Designing an antibody against the copper chaperone PCu(A)C

The target is the copper chaperone PCu(A)C from Alginatibacterium sediminis: MSISSFAAIEVSDGYFRATPPGAPNSAAFLNLKNTSDQTISLLSASSPIAKTTELHTMTMDGDVMQMRKLESIDVSAQSTVQLKPGGLHVMFFGLESPLVEGESQKLQLEFSDGSFQMLELPVQKVKMMH

The starting antibody Fv, numbered sequentially along each chain, is: VH: EVQLVESGGGVVQPGGSLRLSCAASGFTFSKYSMSWIRQAPGKGLEWVSGINIFFGDIYYRDSVKGRFTISRDNSRKTLYLQMNSLRAEDTAVYYCARQNNKTPYDPYFDYWGQGTTVTVSS VL: DIVMTQTPLSLPVTPGEPASISCRSNQDLPSPDGKMYVEWYLQKPGQSPRLLIYKTSNRFSGVPDRFSGSGAGTDFTLRISRVEAEDVGVYYCMQYLEVPITFGQGTKVDIK

Modelled complex:
Amino acid sequence: MSISSFAAIEVSDGYFRATPPGAPNSAAFLNLKNTSDQTISLLSASSPIAKTTELHTMTMDGDVMQMRKLESIDVSAQSTVQLKPGGLHVMFFGLESPLVEGESQKLQLEFSDGSFQMLELPVQKVKMMH
Amino acid sequence: EVQLVESGGGVVQPGGSLRLSCAASGFTFSKYSMSWIRQAPGKGLEWVSGINIFFGDIYYRDSVKGRFTISRDNSRKTLYLQMNSLRAEDTAVYYCARQNNKTPYDPYFDYWGQGTTVTVSS
Amino acid sequence: DIVMTQTPLSLPVTPGEPASISCRSNQDLPSPDGKMYVEWYLQKPGQSPRLLIYKTSNRFSGVPDRFSGSGAGTDFTLRISRVEAEDVGVYYCMQYLEVPITFGQGTKVDIK
Repeated sequence: MSISSFAAIEVSDGYFRATPPGAPNSAAFLNLKNTSDQTISLLSASSPIAKTTELHTMTMDGDVMQMRKLESIDVSAQSTVQLKPGGLHVMFFGLESPLVEGESQKLQLEFSDGSFQMLELPVQKVKMMH
Repeated sequence: EVQLVESGGGVVQPGGSLRLSCAASGFTFSKYSMSWIRQAPGKGLEWVSGINIFFGDIYYRDSVKGRFTISRDNSRKTLYLQMNSLRAEDTAVYYCARQNNKTPYDPYFDYWGQGTTVTVSS
Repeated sequence: DIVMTQTPLSLPVTPGEPASISCRSNQDLPSPDGKMYVEWYLQKPGQSPRLLIYKTSNRFSGVPDRFSGSGAGTDFTLRISRVEAEDVGVYYCMQYLEVPITFGQGTKVDIK
């Protein structure tokens, strides 16, 4: 009897940042839960909304925050990594049109276990403060 | 020492244009979000426009959308406000202000320039 | 737009006495951390505004400890424990939870 396989990474609470008119860039946020006993990395993301997609984090250089590109985001066995405003995120450069709150957009994720996930995520407003 | 020095104000007729500049020194200009805030004679503070470094977003209050354009030149360490189709209600002292950059969600204005005066009068 | 309403708009004070300024928002808008924050600025006569209090209760560098801020939800307060002559000017509260960024109308503090 074969055992049904399940996706090792469960994605939840995903959304795209809504943009003002003319914004050149945006981001997506989501949770990555690893249900496996091995580290699995998010290797890349893509979306038809933008020309270039990168994985980013926020870092401190002295007491000044800046964004930094990552080659991957590791999700340890049996753990959850949160991509959230002010932290890890998927960064989109070169938007062709605004991302409008209430609409949905597609996101593709590629993982180190060879899997891909195709998501349709809502566009939501991100507040300027926390 | 952080310094912000505005210039480019003047007297102009309704429908005219002005370009404001804000020269920055004493900090790494390219790493800070910036805003323009104005104050009409005898009135309170009114935020006009801002430019965010984290996503490159540009924001305007509705009353200036389509007439004003904020921009920056990081190599010259200068913030700009191009003001077109000026109206009497745009008469104010215009301040350039630097936003805090210790977190991306706390855009309070820690340093302000001395202001430049714009008068729109026929 | 979030409207910030300050009371009083004019506050005559006697030096050495306490003073209190209220700032109320018309909306309670959650932030990523679930808190609303307010800043306070002072504009002394003939000067640019200066930051006094950030994130509701934190004094900015060089601000005397007679200034304090408090509040939660929609109601925020700036307190001056003992007013000095140098404290005259117009005090503004500010929200940045939502664009457009908005200020209260200002409270003019003046010596009686």

Every structure and binding outcome here is a prediction drawn from a modelled interface, not a measurement.

What happens when heavy-chain Y108W enlarges an aromatic ring in CDR-H3? It is predicted to impair binding, though with some doubt, and the starting design remains the incumbent. Neither version can be placed reliably on the target, so contacts offer no explanation.

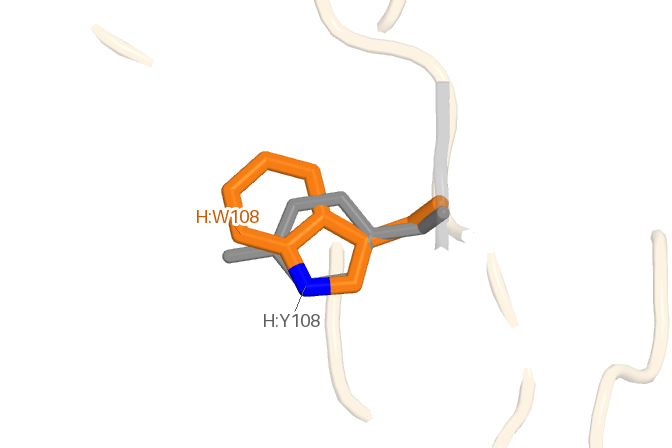
Heavy-chain Y108W is shown with the old side chain gray and the new one orange; target residues, blue in other close-ups, are too distant to draw. The close-ups each come from a single predicted structure, whose polar contacts are dashed; the text goes by what most predictions agree on, which may be fewer bonds.

Does a bulky ring help in CDR-L1, through light-chain S31W? The mutation is predicted to weaken binding and is dropped. Again there is no dependable interface to interpret.

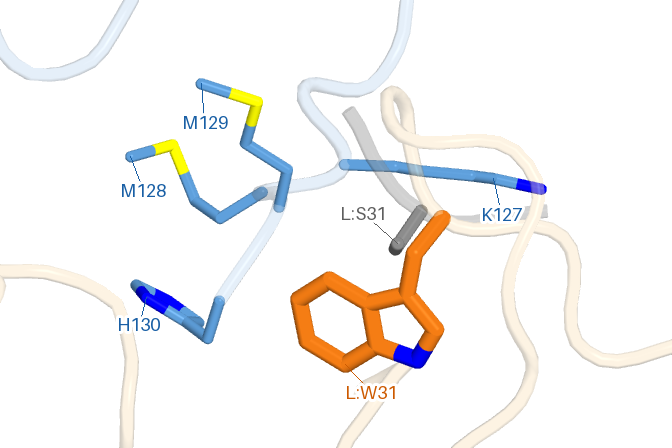
Light-chain S31W is shown with target Lys127, Met128, Met129 and His130.

What about removing a negative charge from that loop with light-chain D33N? This is predicted to diminish binding, so the aspartate stays. With the binding position still unsettled, no particular contact can be blamed.

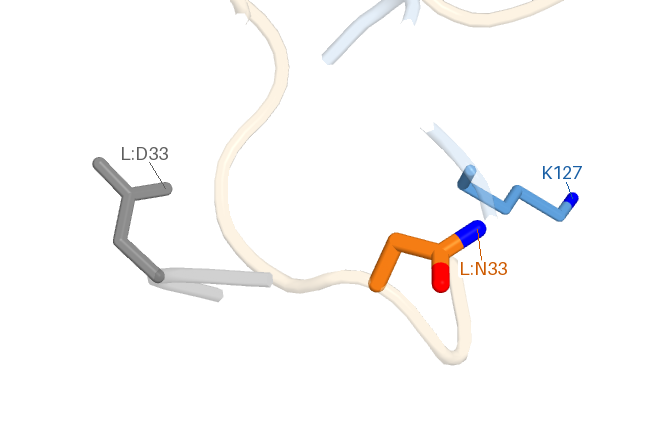
Light-chain D33N is shown with target Lys127, the old binder laid onto the new pose.

How do heavy-chain F54Y in CDR-H2 and P104L in CDR-H3 fare together? The modelled interface improves greatly, and this design becomes the incumbent. The antibody now takes a definite position, with its Tyr54 against target Met58 and its Leu104 against target Pro85, Gly86 and Met129. Aromatic and aliphatic side chains suit flexible, nonpolar methionines, and losing proline may free the loop's backbone, but neither mutation can be credited alone.

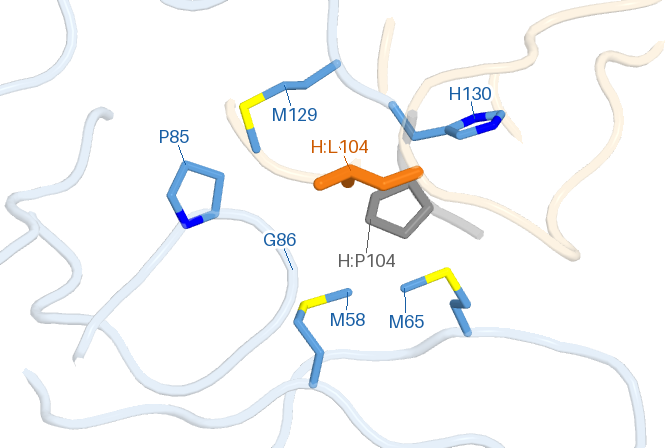
Heavy-chain P104L is shown with target Met58, Met65, Pro85, Gly86, Met129 and His130.

What if heavy-chain N101R in CDR-H3 joins light-chain L97F in CDR-L3? The pair is predicted to be severely damaging and is discarded. In the incumbent, heavy-chain Asn101 hydrogen-bonds to the backbone of target Met65, and light-chain Leu97 grazes target Lys127. With both enlarged, the antibody loses its defined position, and either could be responsible.

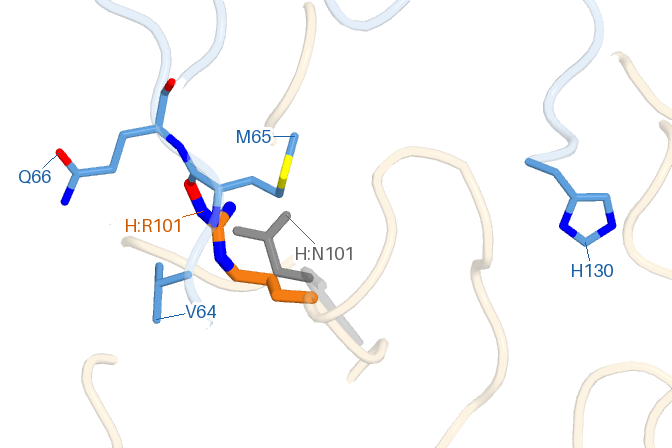
Heavy-chain N101R is shown with target Val64, Met65, Gln66 and His130.

Can CDR-H2 trade a polar group for a nonpolar one, as in heavy-chain N52L? The modelled interface deteriorates sharply, and the incumbent stands. Its Asn52 hydrogen-bonds to the backbone of target Met129 and rests against target His130, whereas the variant has no reliable placement. A leucine side chain cannot make that bond, which may matter in this design.

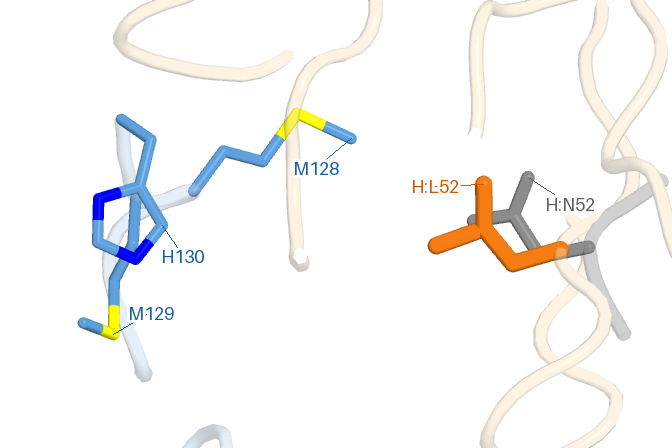
Heavy-chain N52L is shown with target Met128, Met129 and His130.

What follows from pairing heavy-chain S33L in CDR-H1 with heavy-chain Y54V? They are predicted to weaken binding greatly, and neither is kept. Ser33 lightly touches target His130 and Tyr54 lies against target Met58, but no clear complex survives their replacement. Crowding at the first site or lost aromatic surface at the second could explain this.

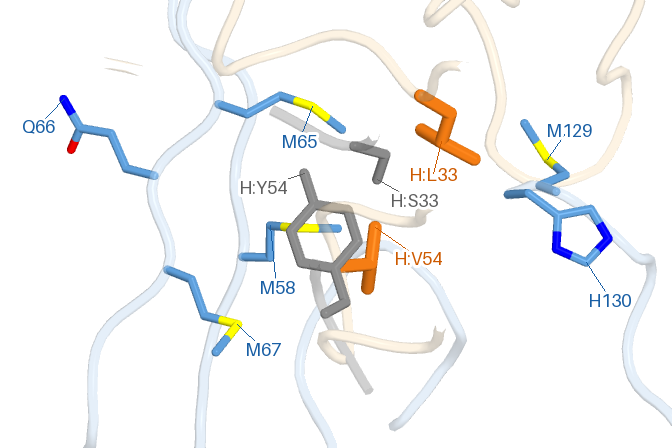
Heavy-chain Y54V and S33L are shown with target Met58, Met65, Gln66, Met67, Met129 and His130.

How does CDR-H3 take the opposite charges of heavy-chain Q99E and N101R? The combination is predicted to strengthen binding and becomes the incumbent. Glu99, like the glutamine, only brushes target His130. Arg101 preserves the hydrogen bonds to target Met65, while also reaching target Val64 and bonding to the His130 backbone. Elsewhere, heavy-chain Tyr54 gains packing and a hydrogen bond with target His89, and heavy-chain Tyr59 meets target Met128. Arginine's reach may help, but its earlier failure suggests that the accompanying mutation matters.

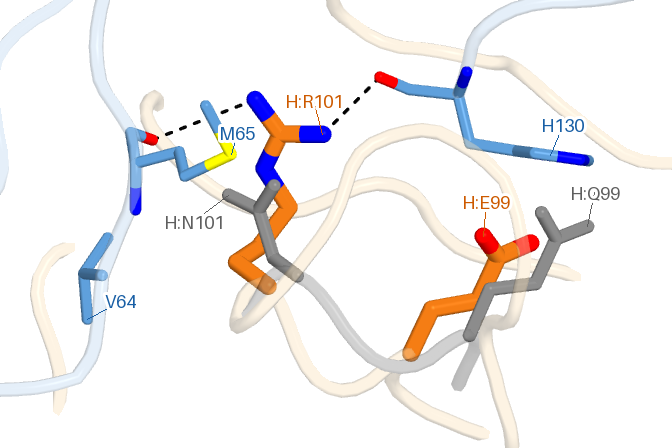
Heavy-chain N101R and Q99E are shown with target Val64, Met65 and His130.

What do heavy-chain F55D in CDR-H2 and light-chain E98W in CDR-L3 bring? They are predicted to impair binding severely and are rejected. Heavy-chain Phe55 nestles among target Arg17, Ser26, Ala27, Met91 and Met129, while light-chain Glu98 merely skims target Met128. The variant finds no settled position. A small, charged aspartate probably cannot replace the ring's broad packing, even near an arginine, although the tryptophan may contribute.

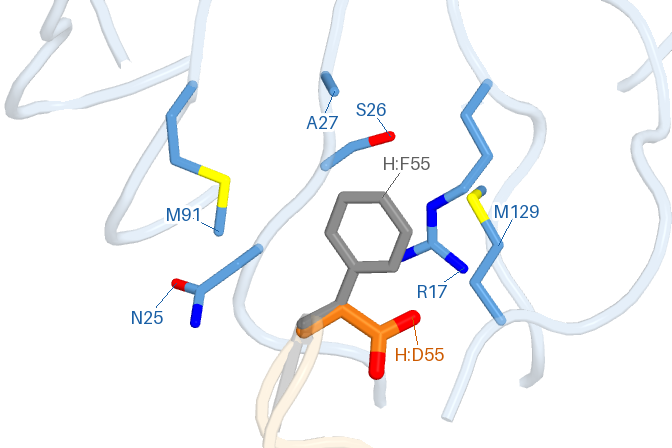
Heavy-chain F55D, laid onto the earlier pose, is shown with target Arg17, Asn25, Ser26, Ala27, Met91 and Met129.

And heavy-chain N52L on the present incumbent? This time it is predicted to boost binding, and it is carried forward. Asn52 has already lost its bond to target Met129 and only lies against target His130, so there is plausibly less to sacrifice. Leu52 keeps that contact and adds nonpolar packing with target Met128. Heavy-chain Glu99 gains a hydrogen bond to target His130, while heavy-chain Tyr32 and Leu104 lose contact with target Val64 and Gly86, respectively. A mutation's value can reverse as its surroundings change.

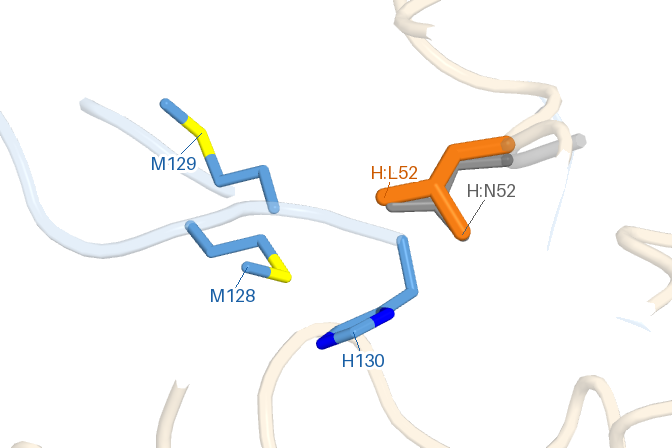
Heavy-chain N52L is shown beside target Met128, Met129 and His130.

How does heavy-chain Y108W behave in this background? It is predicted to be highly damaging, so tyrosine stays. Tyr108 has no persistent target contact, yet tryptophan leaves the complex undefined. Contacts do not explain this; perhaps the larger ring disturbs the shape of CDR-H3.

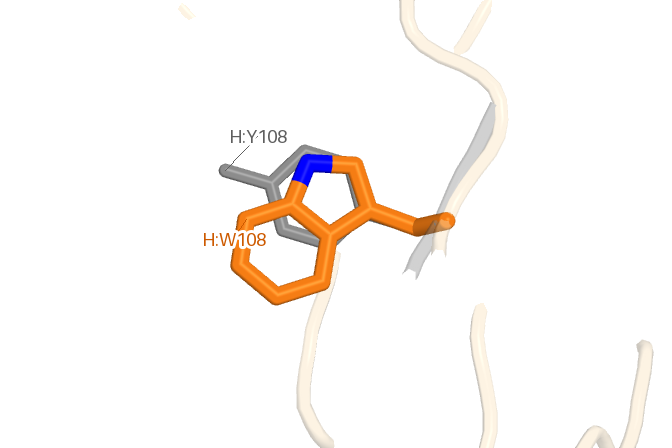
Heavy-chain Y108W is laid onto the earlier pose, with no target residue near enough to draw.

What if heavy-chain T103S, also in CDR-H3, accompanies Y108W? The modelled interface deteriorates badly, and both are dropped. Thr103 makes only glancing contact with target Met65, and the variant cannot be placed reliably. Since Y108W alone does similar harm, the trial says little about serine.

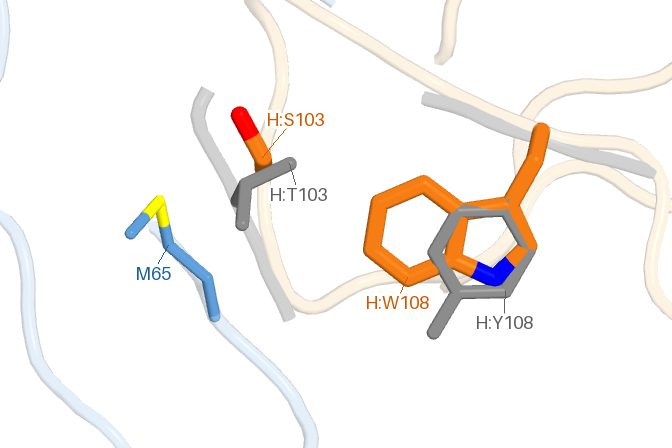
Heavy-chain T103S and Y108W, laid onto the earlier pose, are shown with target Met65.

Would a branched, nonpolar side chain serve in CDR-H3, through heavy-chain R101I? It is predicted to diminish binding, and arginine is retained. Ile101 only grazes target Asp63 and Met65, giving up the packing with target Val64 and the hydrogen bonds to Met65 and His130. Heavy-chain Ile53 gains a backbone bond with target His130 and heavy-chain Leu104 reaches target Met58, apparently without making up the loss.

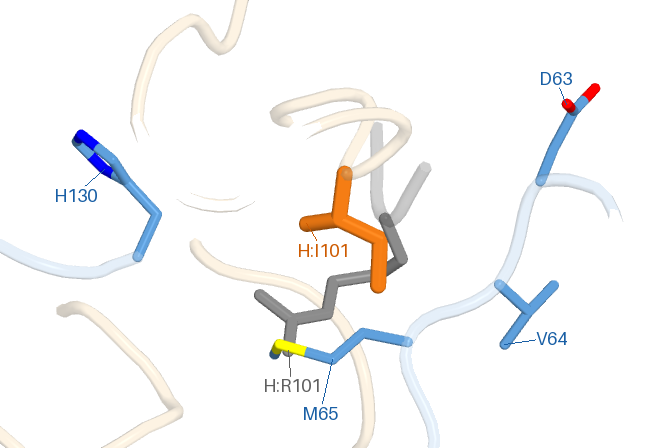
Heavy-chain R101I is shown with target Asp63, Val64, Met65 and His130.

What comes of the neighbouring heavy-chain mutations P107E and Y108W? Together they are predicted to weaken binding greatly, leaving the incumbent in place. Its Pro107 rests against target His130, whereas the variant has no dependable interface. Losing proline's rigid ring might hurt, but Y108W could account for the result.

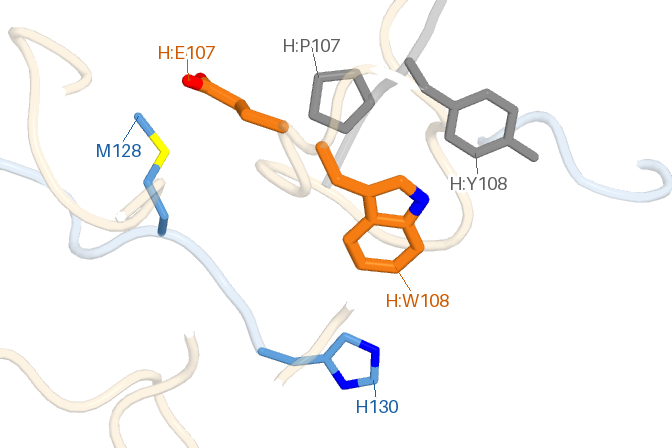
Heavy-chain P107E and Y108W are shown with target Met128 and His130.

How about trimming a CDR-H2 side chain with heavy-chain I53V, alongside Y108W? This is predicted to impair binding sharply and is set aside. Ile53 scarcely reaches target His130, and the variant's placement is uncertain. Valine's effect cannot be separated from tryptophan's.

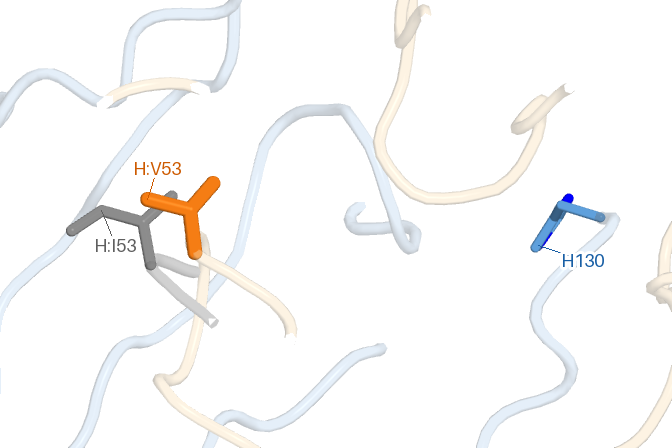
Heavy-chain I53V is shown with target His130.

What happens when light-chain S31D adds a charge to CDR-L1, together with heavy-chain Y108W? The pair is predicted to be very damaging and is not adopted. Neither original residue contacts the target consistently, and the variant forms no clear complex, so contacts give no explanation. Y108W again is the likely cause.

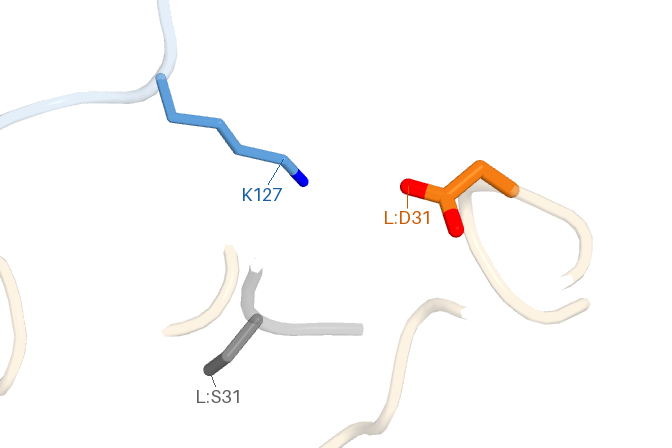
Light-chain S31D, laid onto the earlier pose, is shown with target Lys127.

The best design carries heavy-chain N52L, F54Y, Q99E, N101R and P104L, and is predicted to bind far better than the start: VH: EVQLVESGGGVVQPGGSLRLSCAASGFTFSKYSMSWIRQAPGKGLEWVSGILIYFGDIYYRDSVKGRFTISRDNSRKTLYLQMNSLRAEDTAVYYCARENRKTLYDPYFDYWGQGTTVTVSS VL: DIVMTQTPLSLPVTPGEPASISCRSNQDLPSPDGKMYVEWYLQKPGQSPRLLIYKTSNRFSGVPDRFSGSGAGTDFTLRISRVEAEDVGVYYCMQYLEVPITFGQGTKVDIK

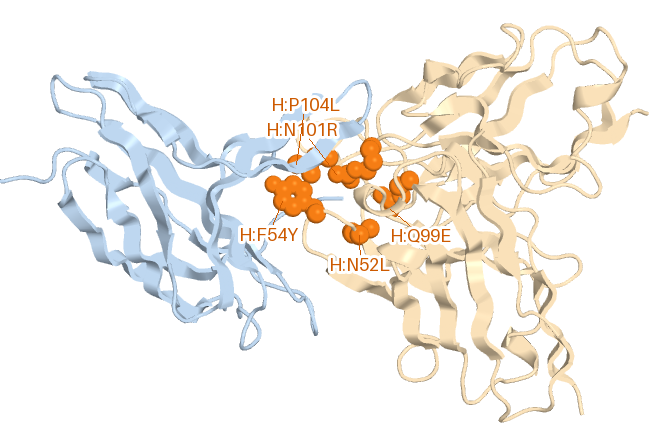
The final complex is shown with the target pale blue, the binder pale orange and the side chains that differ from the start as orange spheres.

What, then, does this target want? The predictions favor aromatic and aliphatic side chains over its methionine-rich surface. Heavy-chain Tyr54 covers target Met58, Met67, His89 and Met129, heavy-chain Phe55 fills the patch around target Met91, and heavy-chain Leu104 ends up against target Met65 and Met129. The target's tail, Lys127 to His130, is held by heavy-chain Leu52, Tyr59, Tyr105 and Pro107, with light-chain Tyr96 and Val99.

Around that packing, the predictions favor well-placed polar groups: heavy-chain Arg101 bonding to the target backbone at Met65 and His130, and heavy-chain Glu99 bonding to target His130. Heavy-chain Asp57 also forms a salt bridge with target Arg17, though no trial tests it. The predictions argue against tryptophan at heavy-chain 108, isoleucine at heavy-chain 101 and, on the weaker evidence of paired mutations, removing the rings at heavy-chain 54 and 55. Leucine at heavy-chain 52 is favored only once Glu99 and Arg101 are in place.